The target is a carrier domain-containing protein from Bacteroidales, possibly one domain of a longer chain. The binder, an antibody Fv, sits against a largely hydrophobic helical face and its neighbouring loops.

Target sequence: MTDTEIFEGLKEVLAVMKPHLDTSKATLESSLVRDLGIDSLSMLLMSLALENKFNVTFDTSKAPFSTVGDVVSYIKEQQEQK

Starting Fv: VH: EVQLQESGPSLVKPSQTLSLTCSVTGDERSLALWSWIRKFPGNKLEYMGYIISRGSTNYHPSLKSRISITRDTSKNQYYLQLNSVTTEDTATYYCASASLIVWGAGTTVTVSS VL: DIVLTQSPATLSVTPGDSVSLSCRASQSIDKFLHWYQQKSHESPRLLIKYATERLSGIPSRFSGSGSGTDFTLSINSVETEDFGMYFCQQSLDLPLTFGGGTKLEIK

Predicted starting complex, target first:
Amino acid sequence: MTDTEIFEGLKEVLAVMKPHLDTSKATLESSLVRDLGIDSLSMLLMSLALENKFNVTFDTSKAPFSTVGDVVSYIKEQQEQK
Amino acid sequence: EVQLQESGPSLVKPSQTLSLTCSVTGDERSLALWSWIRKFPGNKLEYMGYIISRGSTNYHPSLKSRISITRDTSKNQYYLQLNSVTTEDTATYYCASASLIVWGAGTTVTVSS
Amino acid sequence: DIVLTQSPATLSVTPGDSVSLSCRASQSIDKFLHWYQQKSHESPRLLIKYATERLSGIPSRFSGSGSGTDFTLSINSVETEDFGMYFCQQSLDLPLTFGGGTKLEIK
């Protein structure tokens, strides 16, 4: 999948998790904590939803994600591994 | 709606293992994370840890050597095991959903000789 | 661990009074602060999430404010069913931590 396709899928997960969050201004540089309000529990829940959506495995303990771009890059790398 | 119910013994002797069960009903949406929390006499709440649906756990550092959280997804049940209990583990134990919105009714466990 | 300090420990009021309960964090937790009510013989009930967001079904007399380190739960015109314990809880860092609670009791 392209970065754009993964990013749109991430925004879909966020819309379900945080329906009051305006994702229209989100960019790959957006901070998960500061800009999107993703705290420790939300990060964990988001990672589980993304695993299901993209059929990948998340290990948030080894590469803590700070930006949207970090998550998109991680998903793309996981999809490219077979 | 999801409903949670704790069950287990109300009295445990010091040095024994406390074992509790959280039974979940009405879960048509797969909830991914389940937590255990306890409330001590004096109203202090302590988050003990969680288990996710894939089996991974995270524990409060002060409990890490004594605690085990496990699951049986076929029964929609989640388990707390706390080893080597002392009277200081006397508390009301709750299980709760991921975001701590839905809580069980709680079960009071007294640790006494 | 992030320490949450609630004050006062006990608040004695007459129904109809308006009150404010304080929660102070040992470090900035942005808006990742939640408020619970626990009445006698009941489990905790989430009232306010993310400092200001009232859950569906929670009466409008409950409101939350604050960010960073200082947070307030306000109850406008306390009703008899409001007496009980109130806890704040932070979700920024693991382990999740709770404040020591404020007991709201009838004067």

The site runs from Val33 and a loop carrying Asp39, along a helix presenting Ser40, Leu41, Leu44, Leu45, Leu48 and Glu51, into the loop around Phe58. Binder residues are marked VH or VL and numbered sequentially along each chain, and unmarked residues are the target's. All structures and binding effects here are computed predictions, not measurements. The parent sequence is the best design at each point.

## Design 1: CDR-L1

VL Asp30→Tyr is predicted to bind more tightly than the parent sequence. The aspartate has no stable contact, while the tyrosine lies against Val33 and Arg34, probably helping by covering their nonpolar parts. VL Tyr50 gains a hydrogen bond to Asp39, and a backbone bond to Ser40 shifts from VL Leu92 to VL Ser91. The change is kept.

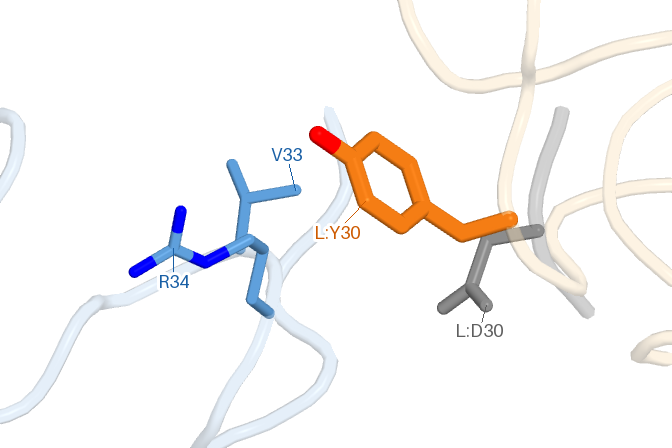
VL Asp30→Tyr beside Val33 and Arg34, with the old side chain gray, the new one orange and target residues blue. Throughout, dashed lines are the polar contacts of just the one model drawn; the discussion ignores those that don't recur across predictions.

## Design 2: CDR-H2

With VH Ser56→Arg, the parent sequence is expected to be roughly matched. The serine only grazes Thr60, whereas arginine forms a salt bridge with Glu51 and a hydrogen bond to the Phe58 backbone. These bring no clear gain, perhaps because exposed polar groups give up water to pair. The parent stays.

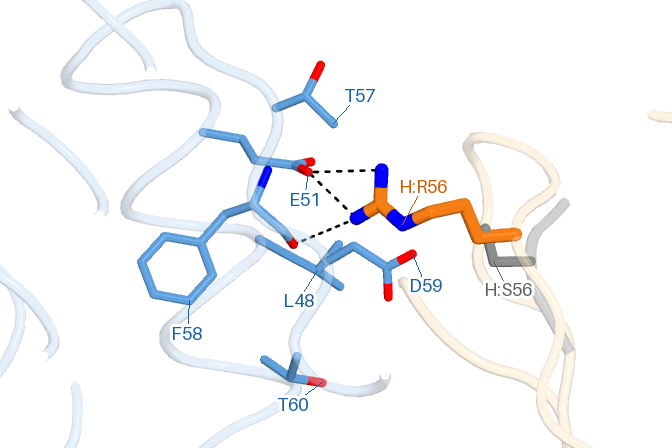
VH Ser56→Arg with Glu51, Phe58, Asp59 and Thr60.

## Design 3: CDR-L3

VL Leu94→Ser against the parent sequence: predicted to be worse. Leucine rests on Ser40, which the short serine hardly reaches, so this position seems to need some bulk. The leucine stays.

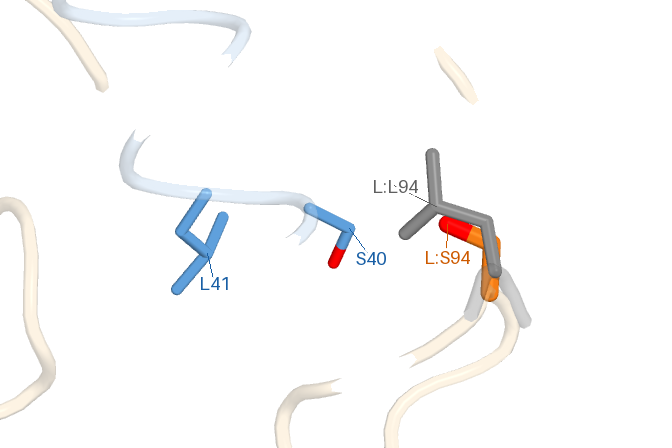
VL Leu94→Ser near Ser40 and Leu41.

## Design 4: CDR-H1 and CDR-L3

The VH Leu33→Ile + VL Leu94→Phe variant is predicted to bind more tightly than its parent. VH position 33 moves from Leu41 and Leu44 to Leu44, Leu45 and Leu48, while VH Ala98 loses its packing on Leu45. VL Phe94 keeps the Ser40 contact and adds Leu41. The pair plausibly covers the leucine face better, though neither change can be credited alone. Both carry forward.

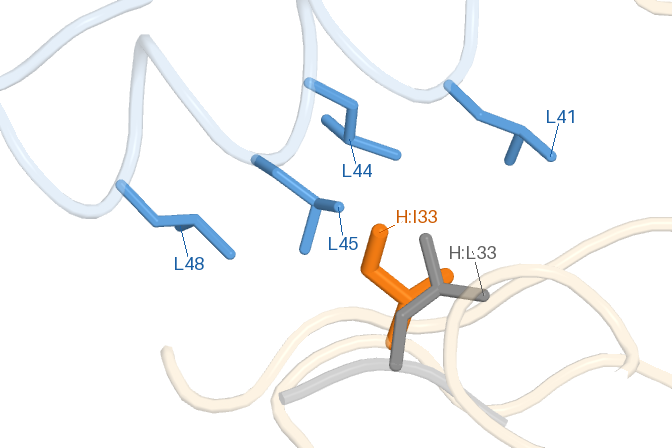
VH Leu33→Ile among Leu41, Leu44, Leu45 and Leu48.

## Design 5: CDR-L3

Make VL Ser91→Lys, and the parent sequence is expected to be much the better binder. The serine hydrogen-bonds to Asp39 and pairs backbone to backbone with Ser40. With lysine, no reliable complex is modelled. Its charge might seem to suit Asp39, but it is probably too long for this spot, and it is dropped.

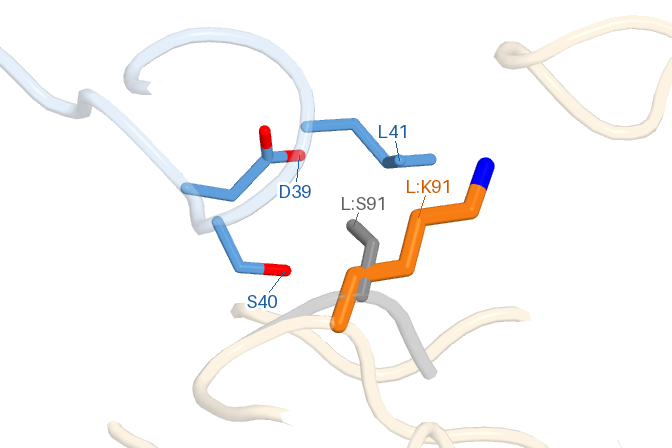
VL Ser91→Lys beside Asp39, Ser40 and Leu41.

## Design 6: CDR-L3

VL Ser91→Phe + VL Leu92→Ile + VL Phe94→Trp comes out far worse than the parent in prediction, with no convincing placement. All three original residues contact Ser40. Two larger rings may crowd it, and the hydroxyl that bonds to Asp39 is gone, but the causes cannot be separated. None is kept.

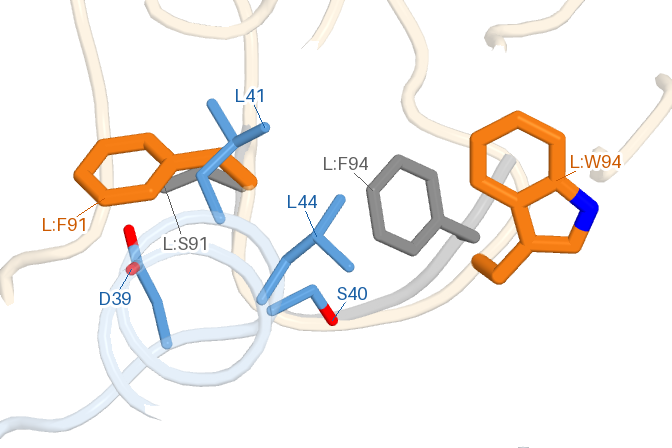
VL Ser91→Phe and VL Phe94→Trp laid onto the parent's pose, with Asp39, Ser40, Leu41 and Leu44.

## Design 7: CDR-H1 and CDR-L3

The VH Arg29→Ile + VL Asp93→Lys variant is predicted to bind far less tightly than the parent sequence, and its binding mode is uncertain. VH Arg29 has no lasting contact and VL Asp93 only brushes Ser40, so contacts do not explain the loss. Both changes are discarded.

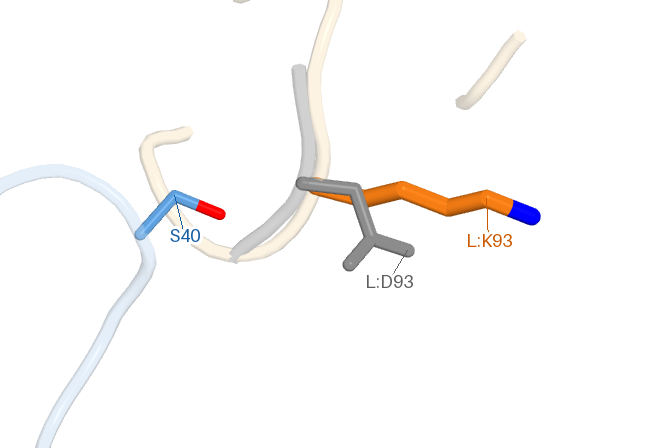
VL Asp93→Lys laid onto the parent's pose, near Ser40.

## Design 8: CDR-H2 and CDR-L3

With VH Ile52→Val + VH Ser56→Arg + VL Ser91→Thr, the parent sequence is expected to be outperformed. VH Val52 keeps Leu48 but releases Leu44. VH Arg56 bridges to Glu51, lies against Asp59 and takes over the Phe58 backbone bond from VH Arg54. VL Thr91 preserves the serine's hydrogen bonds and adds packing on Leu41, while VL Tyr50 loses Asp39.

The extra methyl on threonine is a plausible contributor, especially as the arginine alone made little difference earlier, but no variant isolates it. All three carry forward.

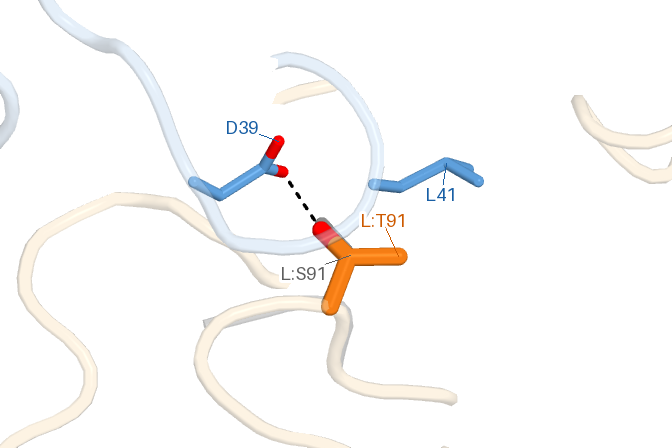
VL Ser91→Thr beside Asp39 and Leu41.

## Design 9: the three VH loops

VH Ile33→Tyr + VH Tyr50→Phe + VH Ala98→Glu against the parent: predicted to be far worse. VH Tyr33 trades Leu48 for Leu41, VH Phe50 still meets Leu44, and VL Leu92 loses its backbone pairing with Ser40. VH Glu98 puts a charge at the edge of Leu45, which may be costly, though any of the three could be responsible. The parent stays.

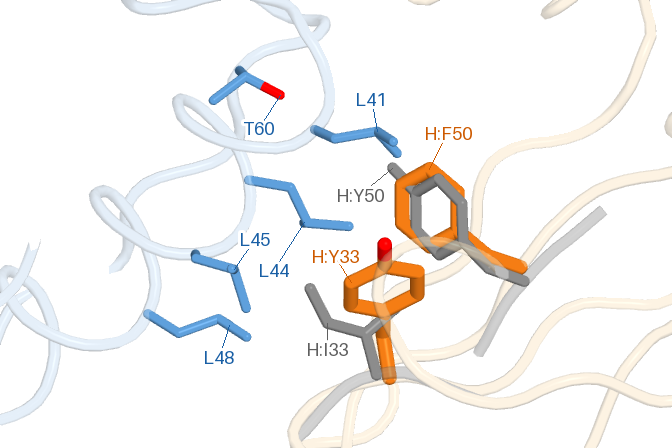
VH Ile33→Tyr and VH Tyr50→Phe with Leu41, Leu44, Leu45, Leu48 and Thr60.

## Design 10: CDR-H3

VH Ala98→Val is predicted to bind about as tightly as the parent sequence. Alanine skims Leu41 and Leu45, while valine packs against Leu41. VL Phe94 gains Leu44 and VL Asp93 bonds to Ser40, but VH Ile33 loses Leu45. The gains and loss seem to cancel, and alanine stays.

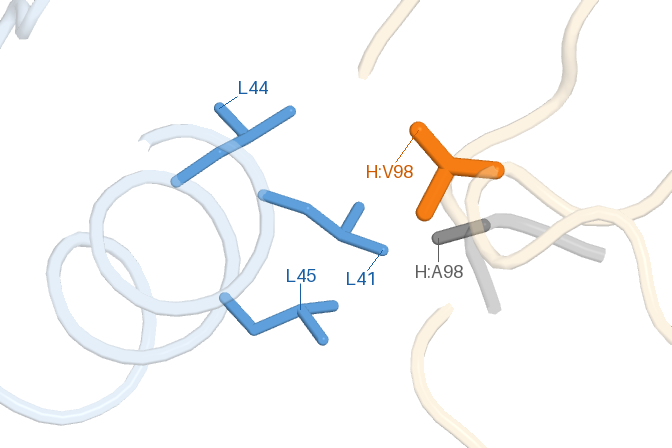
VH Ala98→Val near Leu41, Leu44 and Leu45.

## Design 11: CDR-L1 and CDR-L3

Make VL Phe32→Leu + VL Thr91→Val, and the parent is expected to remain far ahead. No dependable pose emerges. The changes remove the ring covering Val33, Gly37 and Asp39, along with the hydroxyl that bonds to Asp39. Either loss could matter, and neither change is kept.

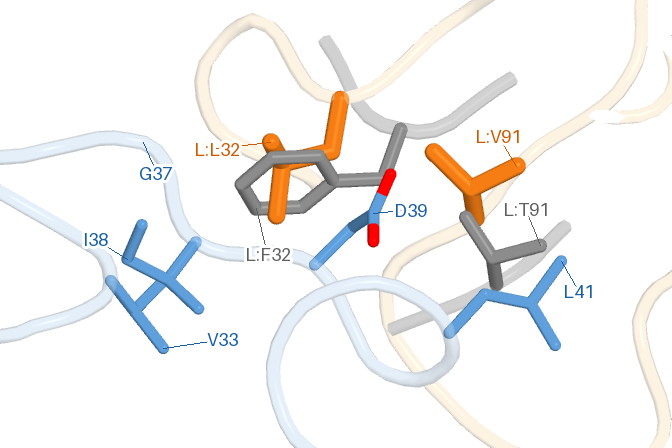
VL Phe32→Leu and VL Thr91→Val with Val33, Gly37, Asp39 and Leu41.

## Design 12: CDR-L2

VL Tyr50→Leu is far worse than the parent in prediction. Tyrosine hydrogen-bonds to Ser42, whereas leucine holds no steady contact, presumably lacking both the reach and the hydroxyl. The tyrosine stays.

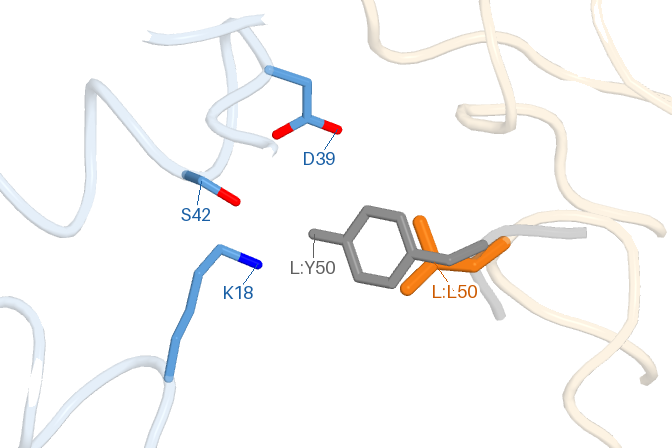
VL Tyr50→Leu near Lys18, Asp39 and Ser42.

## Design 13: CDR-H1 and CDR-H2

The VH Ile33→Arg + VH Arg54→His variant is predicted to bind much less tightly than its parent, and cannot be placed with confidence. It puts a charge where isoleucine meets the leucine face, and removes the arginine that pairs with Glu51 and Asn52. Both are plausible penalties, and both changes are dropped.

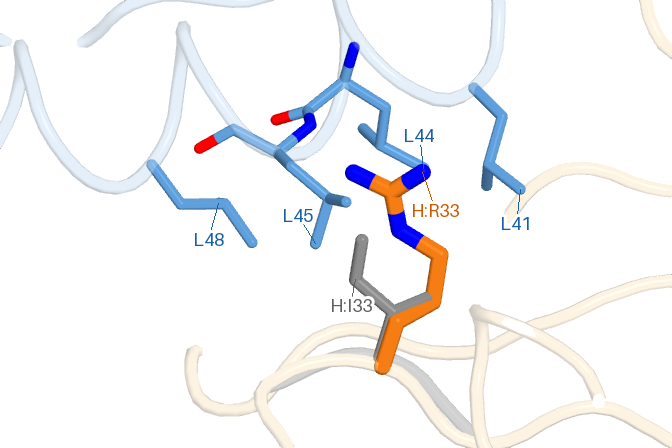
VH Ile33→Arg laid onto the parent's pose, with Leu41, Leu44, Leu45 and Leu48.

## Design 14: CDR-H1 and CDR-L1

With VH Ile33→Val + VL Tyr30→Trp, the parent sequence is expected to be about matched. Valine keeps Leu44 but loses Leu45 and Leu48. Tryptophan covers Val33 and Arg34 as tyrosine does, and VL Asp93 gains a bond to Ser40. Both changes may be tolerated, or one may offset the other. The parent stays.

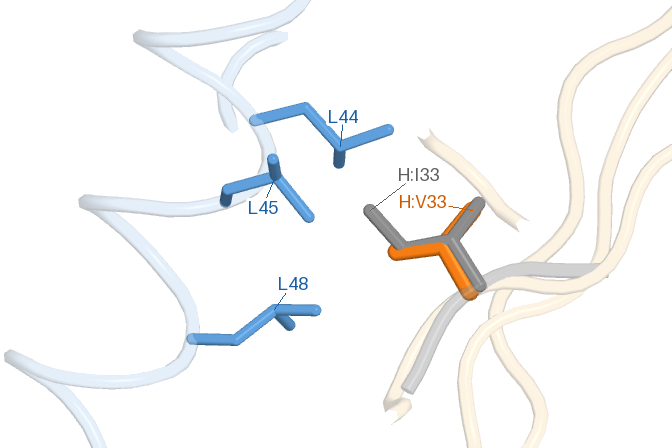
VH Ile33→Val with Leu44, Leu45 and Leu48.

## Design 15: CDR-H3 and CDR-L3

VH Ala98→Val + VL Asp93→Thr against the parent: predicted to be far worse, without a trustworthy pose. The valine alone is about neutral, which points to the threonine or the combination. VL Asp93 scarcely meets Ser40, so its role may be to shape its loop, though the contacts cannot show that. Neither change is kept.

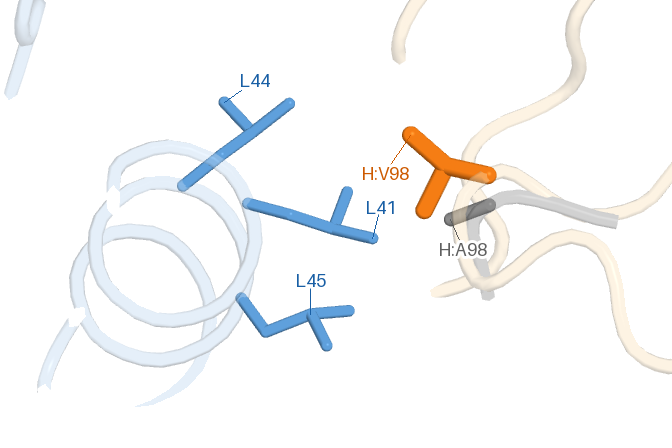
VH Ala98→Val laid onto the parent's pose, near Leu41, Leu44 and Leu45.

## Design 16: CDR-H2

VH Tyr50→Phe is predicted to bind far less tightly than the parent sequence. Both rings pack against Leu44, but VL Phe94 loses Leu41. The missing hydroxyl has no evident bond to the target, so the size of the loss is unexplained. This change could also account for much of design 9's result. The tyrosine stays.

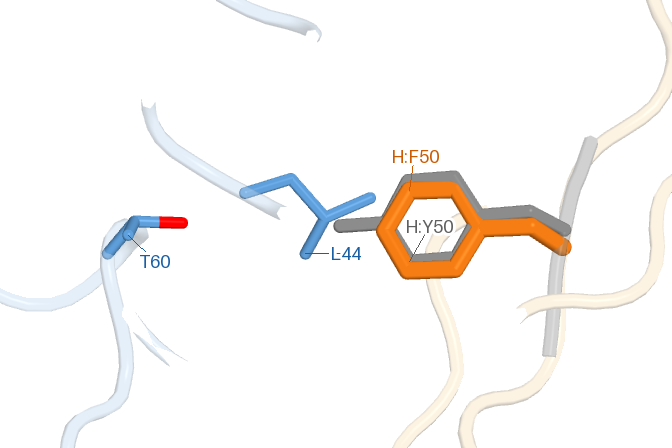
VH Tyr50→Phe near Leu44 and Thr60.

## What the predictions favor

The best overall is design 8, carrying VH Leu33→Ile + VH Ile52→Val + VH Ser56→Arg + VL Asp30→Tyr + VL Ser91→Thr + VL Leu94→Phe. It is predicted to bind far better than the starting Fv, with moderate confidence in the modelled interface.

Final Fv: VH: EVQLQESGPSLVKPSQTLSLTCSVTGDERSLAIWSWIRKFPGNKLEYMGYIVSRGRTNYHPSLKSRISITRDTSKNQYYLQLNSVTTEDTATYYCASASLIVWGAGTTVTVSS VL: DIVLTQSPATLSVTPGDSVSLSCRASQSIYKFLHWYQQKSHESPRLLIKYATERLSGIPSRFSGSGSGTDFTLSINSVETEDFGMYFCQQTLDFPLTFGGGTKLEIK

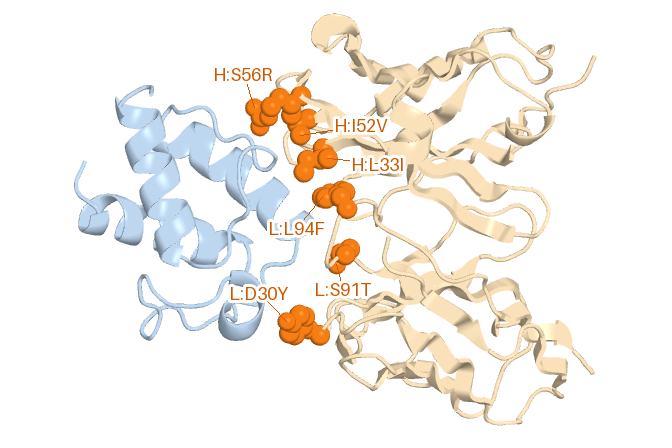
The final complex, with the target pale blue, the binder pale orange and side chains that differ from the start as orange spheres.

The predictions favor hydrophobic cover for Leu41, Leu44, Leu45 and Leu48, supplied by branched side chains at VH 33 and VH 52, tyrosine at VH 50 and phenylalanine at VL 94. VH 98 accepts alanine or valine. Around Asp39 and Ser40, they favor a small hydroxyl-bearing residue at VL 91 and intact CDR-L3 backbone bonds. Aromatics at VL 30 and VL 32 cover the Val33 end, and VL Tyr50 reaches Ser42. Arginines at VH 54 and VH 56 meet Glu51, although the second brings no clear gain alone.

The changes to avoid on their own evidence are lysine at VL 91, serine at VL 94, leucine at VL 50 and phenylalanine at VH 50. Charges against the leucine face and replacements of VL Asp93 also accompany large predicted losses, though they are only tested alongside other changes.